# Designing a nanobody against a DUF3143 protein

The target is a DUF3143 domain-containing protein from *Thermosynechococcus*.

Target sequence: MNTLPNPQTPLYNHALPQIEAWLQQKGCVRDETDIHCWELEYPQWSARICLDIEELQVVYHDRLEGSVIQRSFKYSCPRAEVEEAIFAGP

Starting nanobody, numbered sequentially rather than by an antibody scheme: EVQLQASGGGLVQPGGSLRLSCAASGITGDYLRMSWYRQAPGKQREVVATILGDGTTHYQDSVEGRFTISRDMAKNTVYLQMNSLKPEDTAVYFCNAYINEDPPREYWGQGTQVTVSS

A model of the two together, with the target as the first chain:
Amino acid sequence: MNTLPNPQTPLYNHALPQIEAWLQQKGCVRDETDIHCWELEYPQWSARICLDIEELQVVYHDRLEGSVIQRSFKYSCPRAEVEEAIFAGP
Amino acid sequence: EVQLQASGGGLVQPGGSLRLSCAASGITGDYLRMSWYRQAPGKQREVVATILGDGTTHYQDSVEGRFTISRDMAKNTVYLQMNSLKPEDTAVYFCNAYINEDPPREYWGQGTQVTVSS
Repeated sequence: MNTLPNPQTPLYNHALPQIEAWLQQKGCVRDETDIHCWELEYPQWSARICLDIEELQVVYHDRLEGSVIQRSFKYSCPRAEVEEAIFAGP
Repeated sequence: EVQLQASGGGLVQPGGSLRLSCAASGITGDYLRMSWYRQAPGKQREVVATILGDGTTHYQDSVEGRFTISRDMAKNTVYLQMNSLKPEDTAVYFCNAYINEDPPREYWGQGTQVTVSS
């Protein structure tokens, strides 16, 4: 019964469990050693998503190019925009 | 306890088809993500297809258009339809599920061998 806020809601207006449920619904698995970070393995790329104090940090590994790409997202961004940017990949 | 049983592997000629099945038992939560991985001899395990709880699918470029992941929610079974098989598809295939137990947990099935050779 974890209903997420409207997708246009900024991330900072989500409770932490709502952020966690959102990441779980996208298939991300929490890192049990670093509980602020989440791992995602899609066939074309992988990502490590960390809930840093000031920003949401994403480190991608592009499987085809072998490159590592880092991006950051402010918590003031609407969830829909962060979701589109993160899960479209590097 | 949750158990995943993968089946459907075998020996097939190039251009042939196989359908893998991954049946789950003991499930008390909802599926968040189901994936098929494969591992060829001497190579790292790689994810080839994923289906999320909302039905969204993702495929490795080398299999897109040839493989189809699907789910029968009534049977708690995930399928991988593999068409136009090539020798490079030869591998042990594993099913993986991320299930919303409390807390969410990953489960792996035993592998099933797929061999594509003339």

All structures and effects on binding described here are computed predictions, not measurements.

## The three CDR loops

What happens when the nanobody takes Leu32Phe + Leu52Asn + Tyr98Phe, one mutation in each CDR? Predicted binding is far weaker than for the parent sequence, here the starting design. In the parent, Leu32 rests on the target's Gln24 and Leu52 on its Lys26, while Tyr98 covers Gly27, Cys28 and Val29 and hydrogen-bonds to the Cys28 backbone. Phenylalanine lacks tyrosine's hydroxyl, but the variant has no reliable pose, so no single cause can be identified.

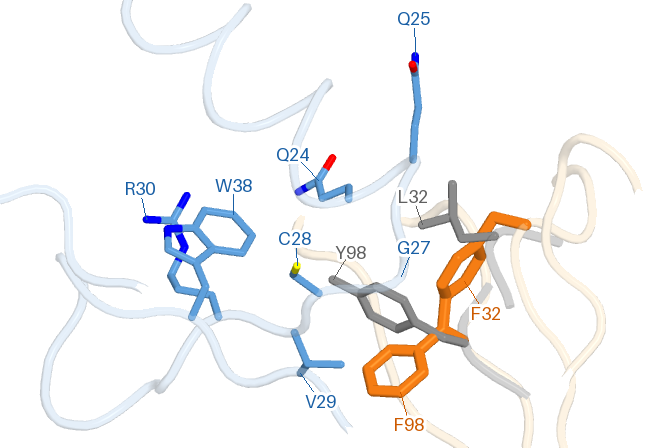
Tyr98Phe and Leu32Phe laid onto the parent's pose near target Gln24 and Gly27 to Val29, with old side chains gray, new ones orange and target residues blue. Here and below, any dashes link polar atoms that lie close in one sampled model; only those that persist from model to model count as bonds in the text.

How does Arg33Val + His58Trp + Pro104Leu compare? It comes out far behind in the prediction. The parent's Arg33 (CDR1) hydrogen-bonds to the backbone of target Gly27, His58 (CDR2) lies against Tyr42 and Pro43, and Pro104 (CDR3) meets Gln24. Valine has no side-chain donor, tryptophan adds bulk and leucine loosens the backbone. Any of these might explain why the model cannot place this variant with confidence.

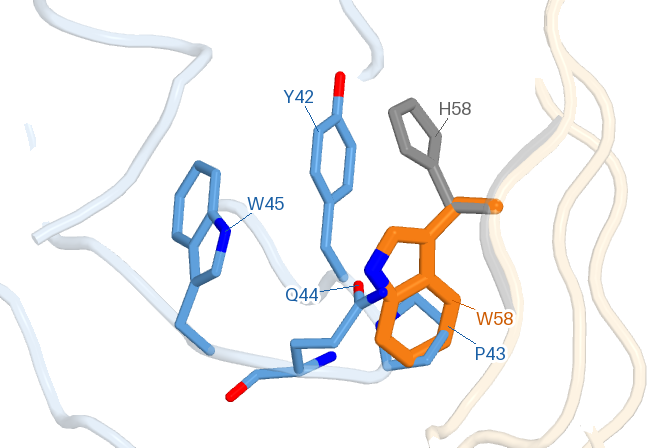
His58Trp laid onto the parent's pose beside target Tyr42, Pro43, Gln44 and Trp45.

What about Leu32Met + Arg33Tyr + Leu52Ile, in CDR1 and CDR2? The combination is predicted to impair binding greatly, and its pose is uncertain. Both leucine replacements stay nonpolar but change the shapes offered to the target's Gln24 and Lys26, while tyrosine may not reproduce arginine's bond to Gly27. The three effects cannot be separated.

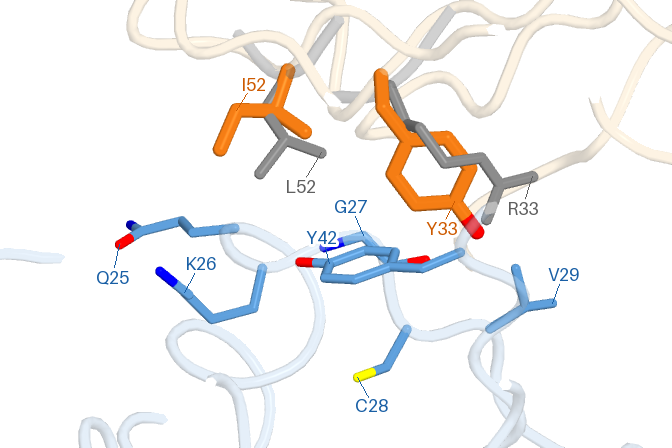
Arg33Tyr and Leu52Ile laid onto the parent's pose near target Lys26, Gly27 and Tyr42.

What does reversing a CDR3 charge with Glu106Arg do? The variant scores below the parent sequence. Glu106 only grazes the target's Val29, and arginine yields no dependable pose. So slight a contact does not explain the result.

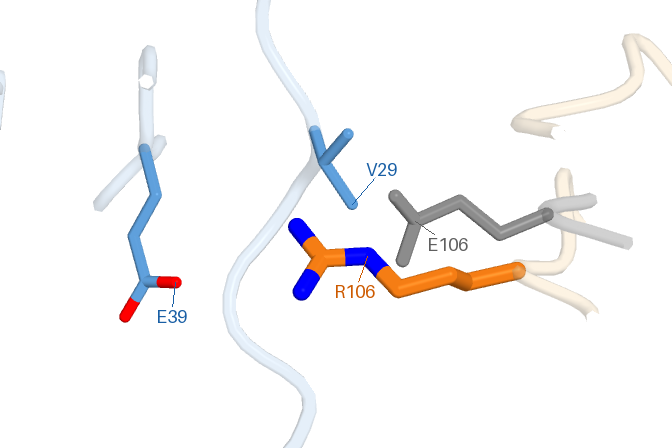
Glu106Arg with target Val29 and Glu39.

How does Leu32Gln + Leu52Tyr + Tyr98Glu fare across the three loops? Predicted binding is much weaker, and no convincing complex emerges. The side chains that packed on the target's Gln24, Lys26 and Gly27 to Val29 all become more polar. Burying such groups without partners is costly, which may contribute here.

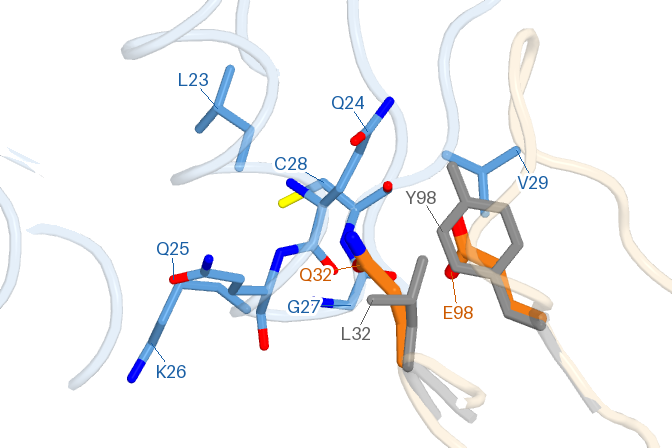
Tyr98Glu and Leu32Gln laid onto the parent's pose along target Leu23 to Val29.

## CDR2 and the stretch from Gln24 to Val29

What follows from Thr50Val in CDR2? It comes out ahead in the prediction and joins the parent sequence. Thr50 only brushed the target's Glu41 and Pro43, whereas Val50 packs against Pro43. The two side chains are nearly the same shape, so the gain probably comes from replacing a hydroxyl with a methyl beside the nonpolar proline ring.

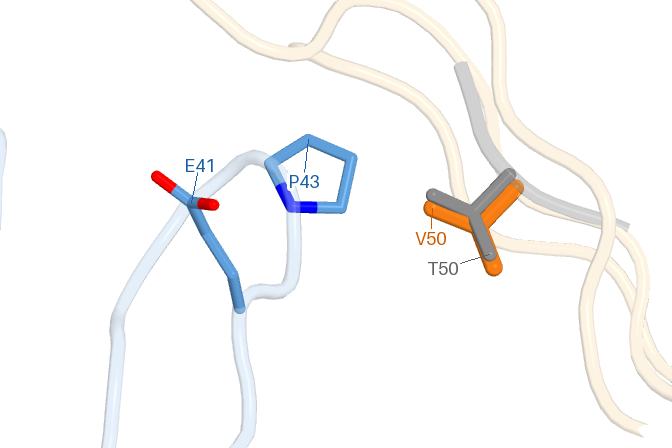
Thr50Val with target Glu41 and Pro43.

What is the effect of Leu32Trp in CDR1? The variant scores far below its parent. Leucine sat against Gln24, on a helix of the target, and with tryptophan the model finds no trustworthy arrangement. The large, rigid indole may not fit there.

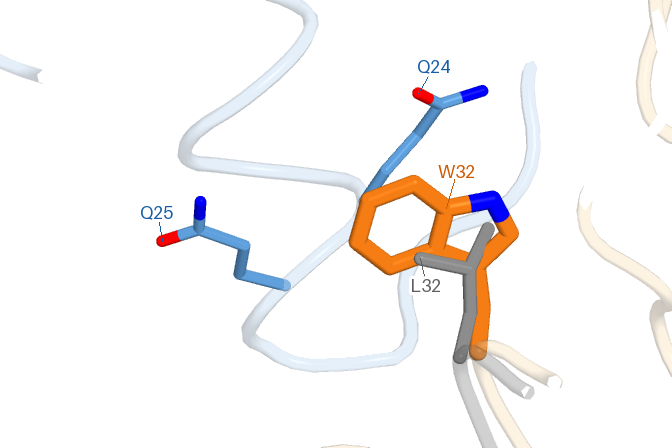
Leu32Trp with target Gln24 and Gln25.

What if CDR3 carries Tyr98Ala? This is predicted to impair binding. Alanine gives up tyrosine's packing across target Gly27 to Val29 and its hydrogen bond to the Cys28 backbone, leaving only a faint touch on Val29. A methyl group seems too small to cover this loop.

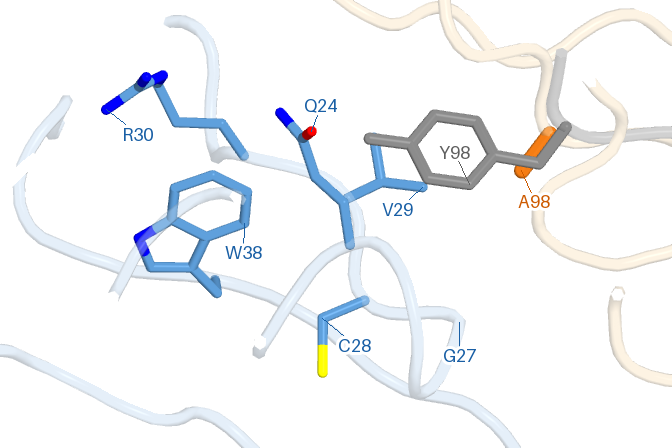
Tyr98Ala with target Gly27, Cys28 and Val29.

How does Leu52Gln in CDR2 affect the complex? Predicted binding is far weaker, with no well-defined pose. Leu52 packed against the target's Lys26, whose side chain is hydrocarbon for most of its length despite the charged tip. A polar amide is presumably a poorer partner for that stalk.

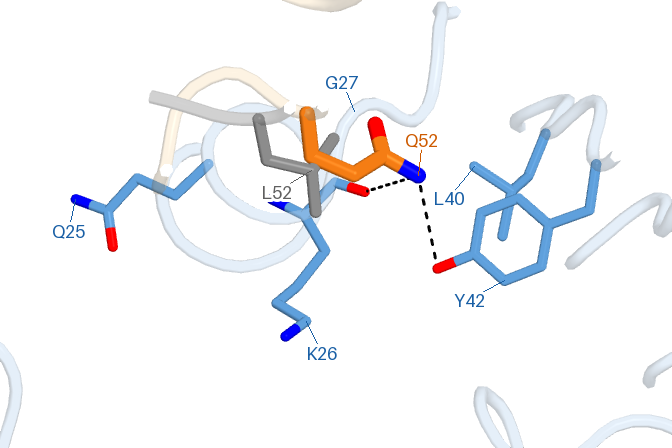
Leu52Gln with target Lys26, Gly27 and Tyr42.

Where does Val50Thr + Leu52Glu + Tyr98Arg, in CDR2 and CDR3, land? It falls far behind in the prediction and cannot be placed reliably. It restores the threonine beside target Pro43 and puts charges where the parent packed on Lys26 and Gly27 to Val29. Glutamate could in principle pair with that lysine, but nothing here suggests that it does.

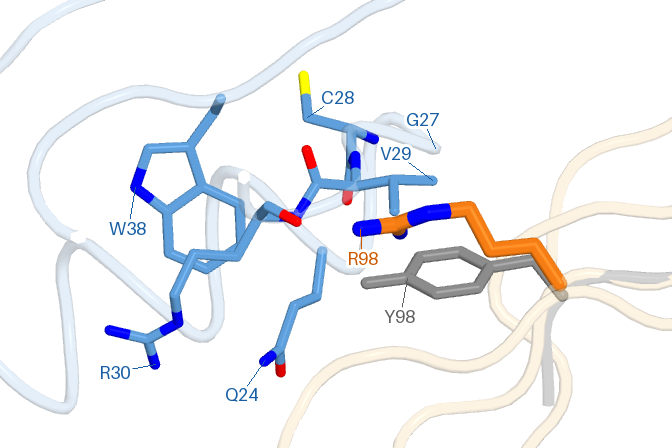
Tyr98Arg laid onto the parent's pose near target Gly27 to Arg30 and Trp38.

What does Leu32Thr do in CDR1? It scores below the parent sequence. Threonine touches the target's Gly27 and Val29 as well as Gln24, and binder Leu52, Pro103 and Pro104 gain contacts with Tyr42, Glu32 and Val29, respectively. However, Arg33 and Tyr98 stop packing on Gly27, and Tyr98 loses its bond to Cys28. The nanobody appears to shift, and the new contacts may be worth less than the old.

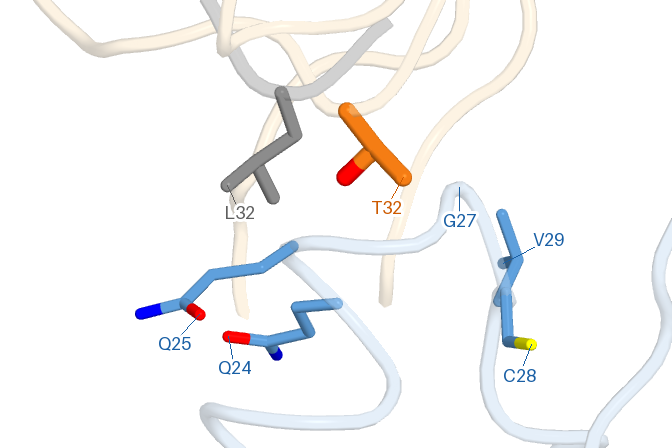
Leu32Thr with target Gln24, Gly27 and Val29.

## The Pro43 patch and Val29

How does His58Met in CDR2 compare? It is predicted to improve binding and is carried forward. Both side chains lie against the target's Tyr42 and Pro43, so the contacts alone do not explain the gain. Flexible, nonpolar methionine may fit those two rings better than a polar imidazole.

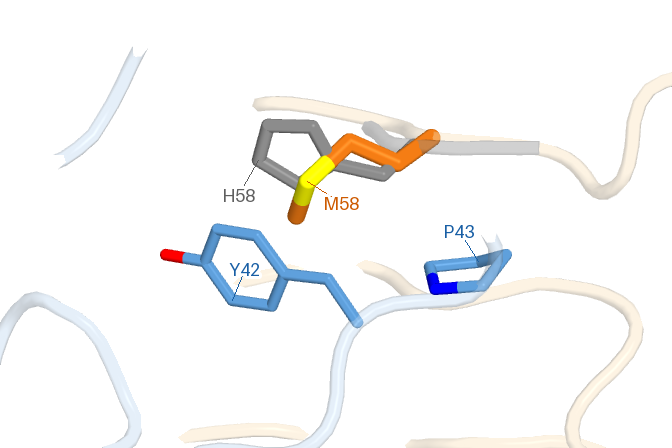
His58Met with target Tyr42 and Pro43.

What comes of Tyr59Phe + Tyr98Val + Pro104Asn, in CDR2 and CDR3? Predicted binding is stronger, and all three mutations enter the parent sequence. Tyr59 hardly reached the target's Pro43 and Gln44, whereas Phe59 hydrogen-bonds to Gln44 through its own backbone. Val98 keeps only the packing on Val29, dropping the Gly27 and Cys28 contacts. Asn104 just skims Gln24, Val29 and Arg30, while the binder's Pro103 takes over the packing on Gln24 and its framework Tyr37 loses its packing on Glu41. No one mutation can be credited, but the tyrosine's bond to Cys28 is evidently dispensable in this combination.

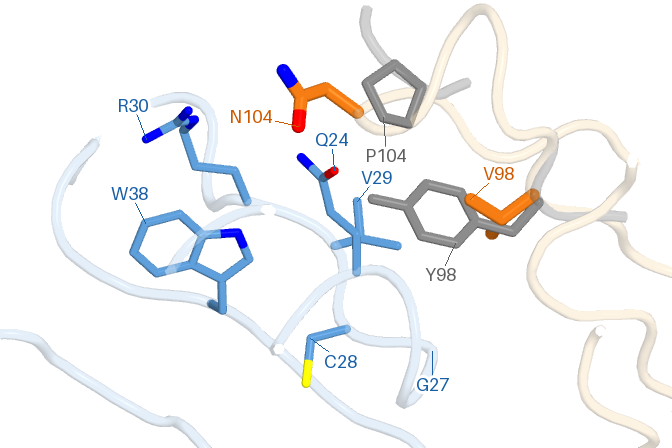
Tyr98Val and Pro104Asn with target Gln24 and Gly27 to Arg30.

What about Leu32Ile + Val50Ile + Glu106Ser, one in each CDR? The variant comes out far behind in the prediction. Ile32 adds the target's Gln25 to the Gln24 contact, and Ile50 adds Tyr42 to Pro43. Ser106, however, has no consistent partner, whereas Glu106 packs on Val29 in the current parent. That loss or crowding by the isoleucines could be responsible; touching more residues need not mean a better fit.

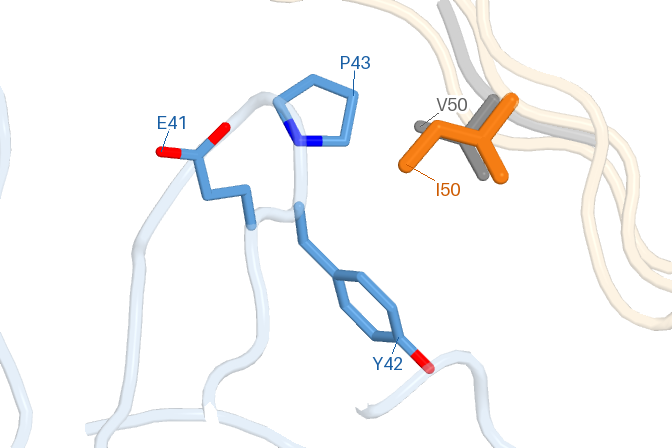
Val50Ile with target Glu41, Tyr42 and Pro43.

What happens with Val98Trp in CDR3? Binding is predicted to be much weaker. Tryptophan still packs on the target's Val29, but Arg33 loses its packing on Gly27, Glu106 leaves Val29, and Pro103 moves from Gln24 to target Glu32. The indole seems to displace its neighbours.

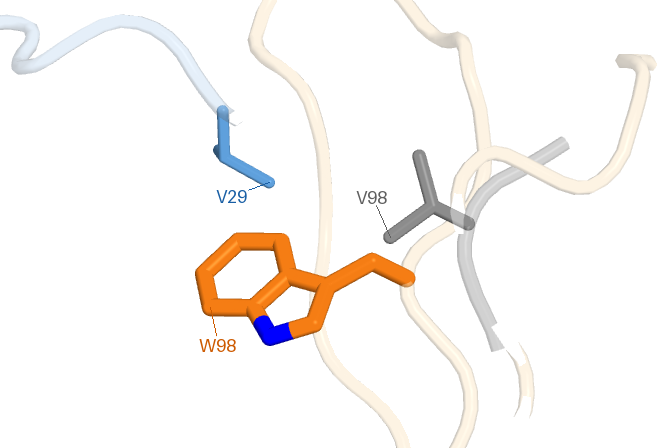
Val98Trp with target Val29.

And Val98Thr at the same position? It scores below the parent sequence. Threonine is about valine's size, yet only grazes the target's Val29. This mirrors position 50: a methyl probably suits a nonpolar partner better than a hydroxyl does.

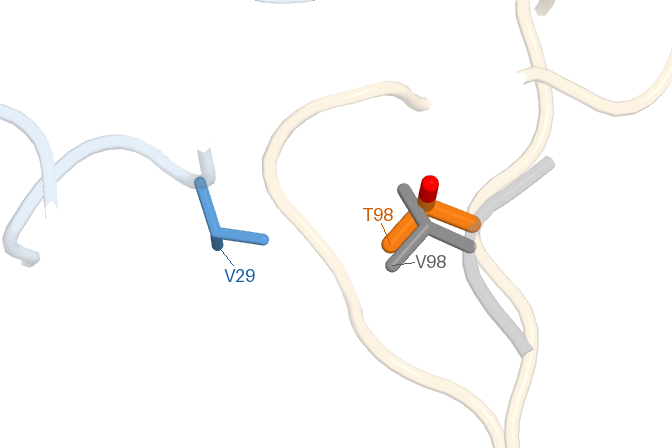
Val98Thr with target Val29.

What does Met58Trp do in CDR2? It is predicted to impair binding severely. Methionine lay against the target's Tyr42 and Pro43, and tryptophan gives no credible pose. Since histidine and methionine both fit, the likely problem is size, which may also have affected the earlier variant containing His58Trp.

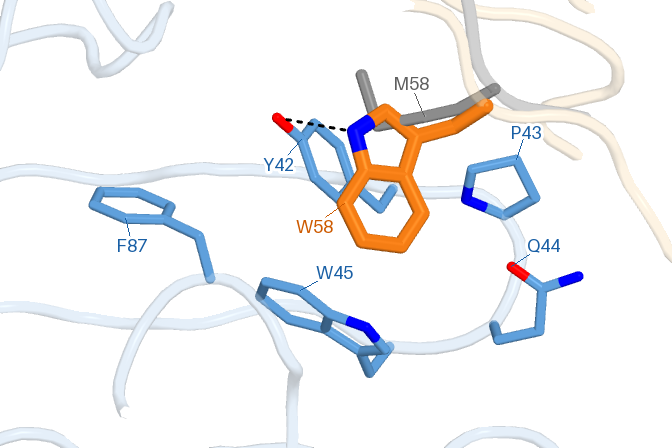
Met58Trp with target Tyr42 to Trp45 and Phe87.

## What this target wants from a binder

The best design carries Thr50Val + His58Met + Tyr59Phe + Tyr98Val + Pro104Asn. Its predicted binding is far stronger than the starting nanobody's, although confidence in the modelled interface is only moderate.

Final sequence: EVQLQASGGGLVQPGGSLRLSCAASGITGDYLRMSWYRQAPGKQREVVAVILGDGTTMFQDSVEGRFTISRDMAKNTVYLQMNSLKPEDTAVYFCNAVINEDPNREYWGQGTQVTVSS

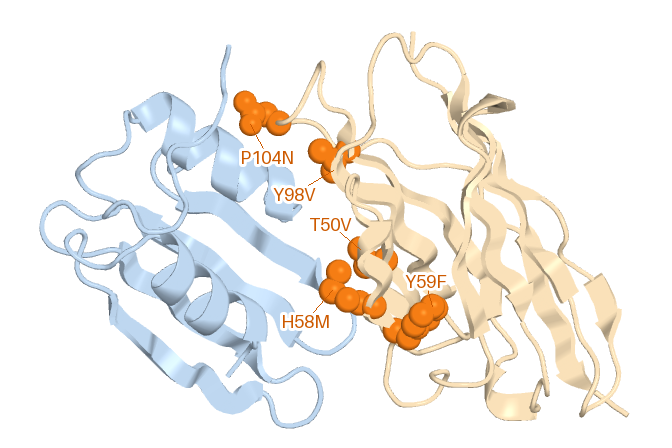
The whole final complex, with the target pale blue, the binder pale orange and side chains that differ from the start as orange spheres.

On the target's Tyr42 and Pro43, the predictions favor nonpolar side chains of modest size: valine at binder position 50 and methionine at 58, alongside framework Val47. Hydrogen bonds border this patch, from binder Tyr37 to Glu41 and from Asp61 and the Phe59 backbone to Gln44.

Along target Gln24 to Val29, they favor keeping Leu32 on Gln24 and Leu52 on Lys26, since every variant replacing either came out behind. Arg33 retains its bond to the Gly27 backbone, though it was never mutated alone. In CDR3, Pro103 meets Gln24, while Val98 and Glu106 pack on Val29. Position 98 appears to need enough nonpolar surface to reach that valine: tyrosine outperforms alanine in the earlier setting, and valine outperforms threonine and tryptophan in the later one.

The predictions argue against tryptophan at 32, 58 or 98, against threonine or glutamine in place of the nonpolar side chains tested, and against arginine at 106. Overall, they favor a close fit of medium-sized nonpolar side chains over extra bulk.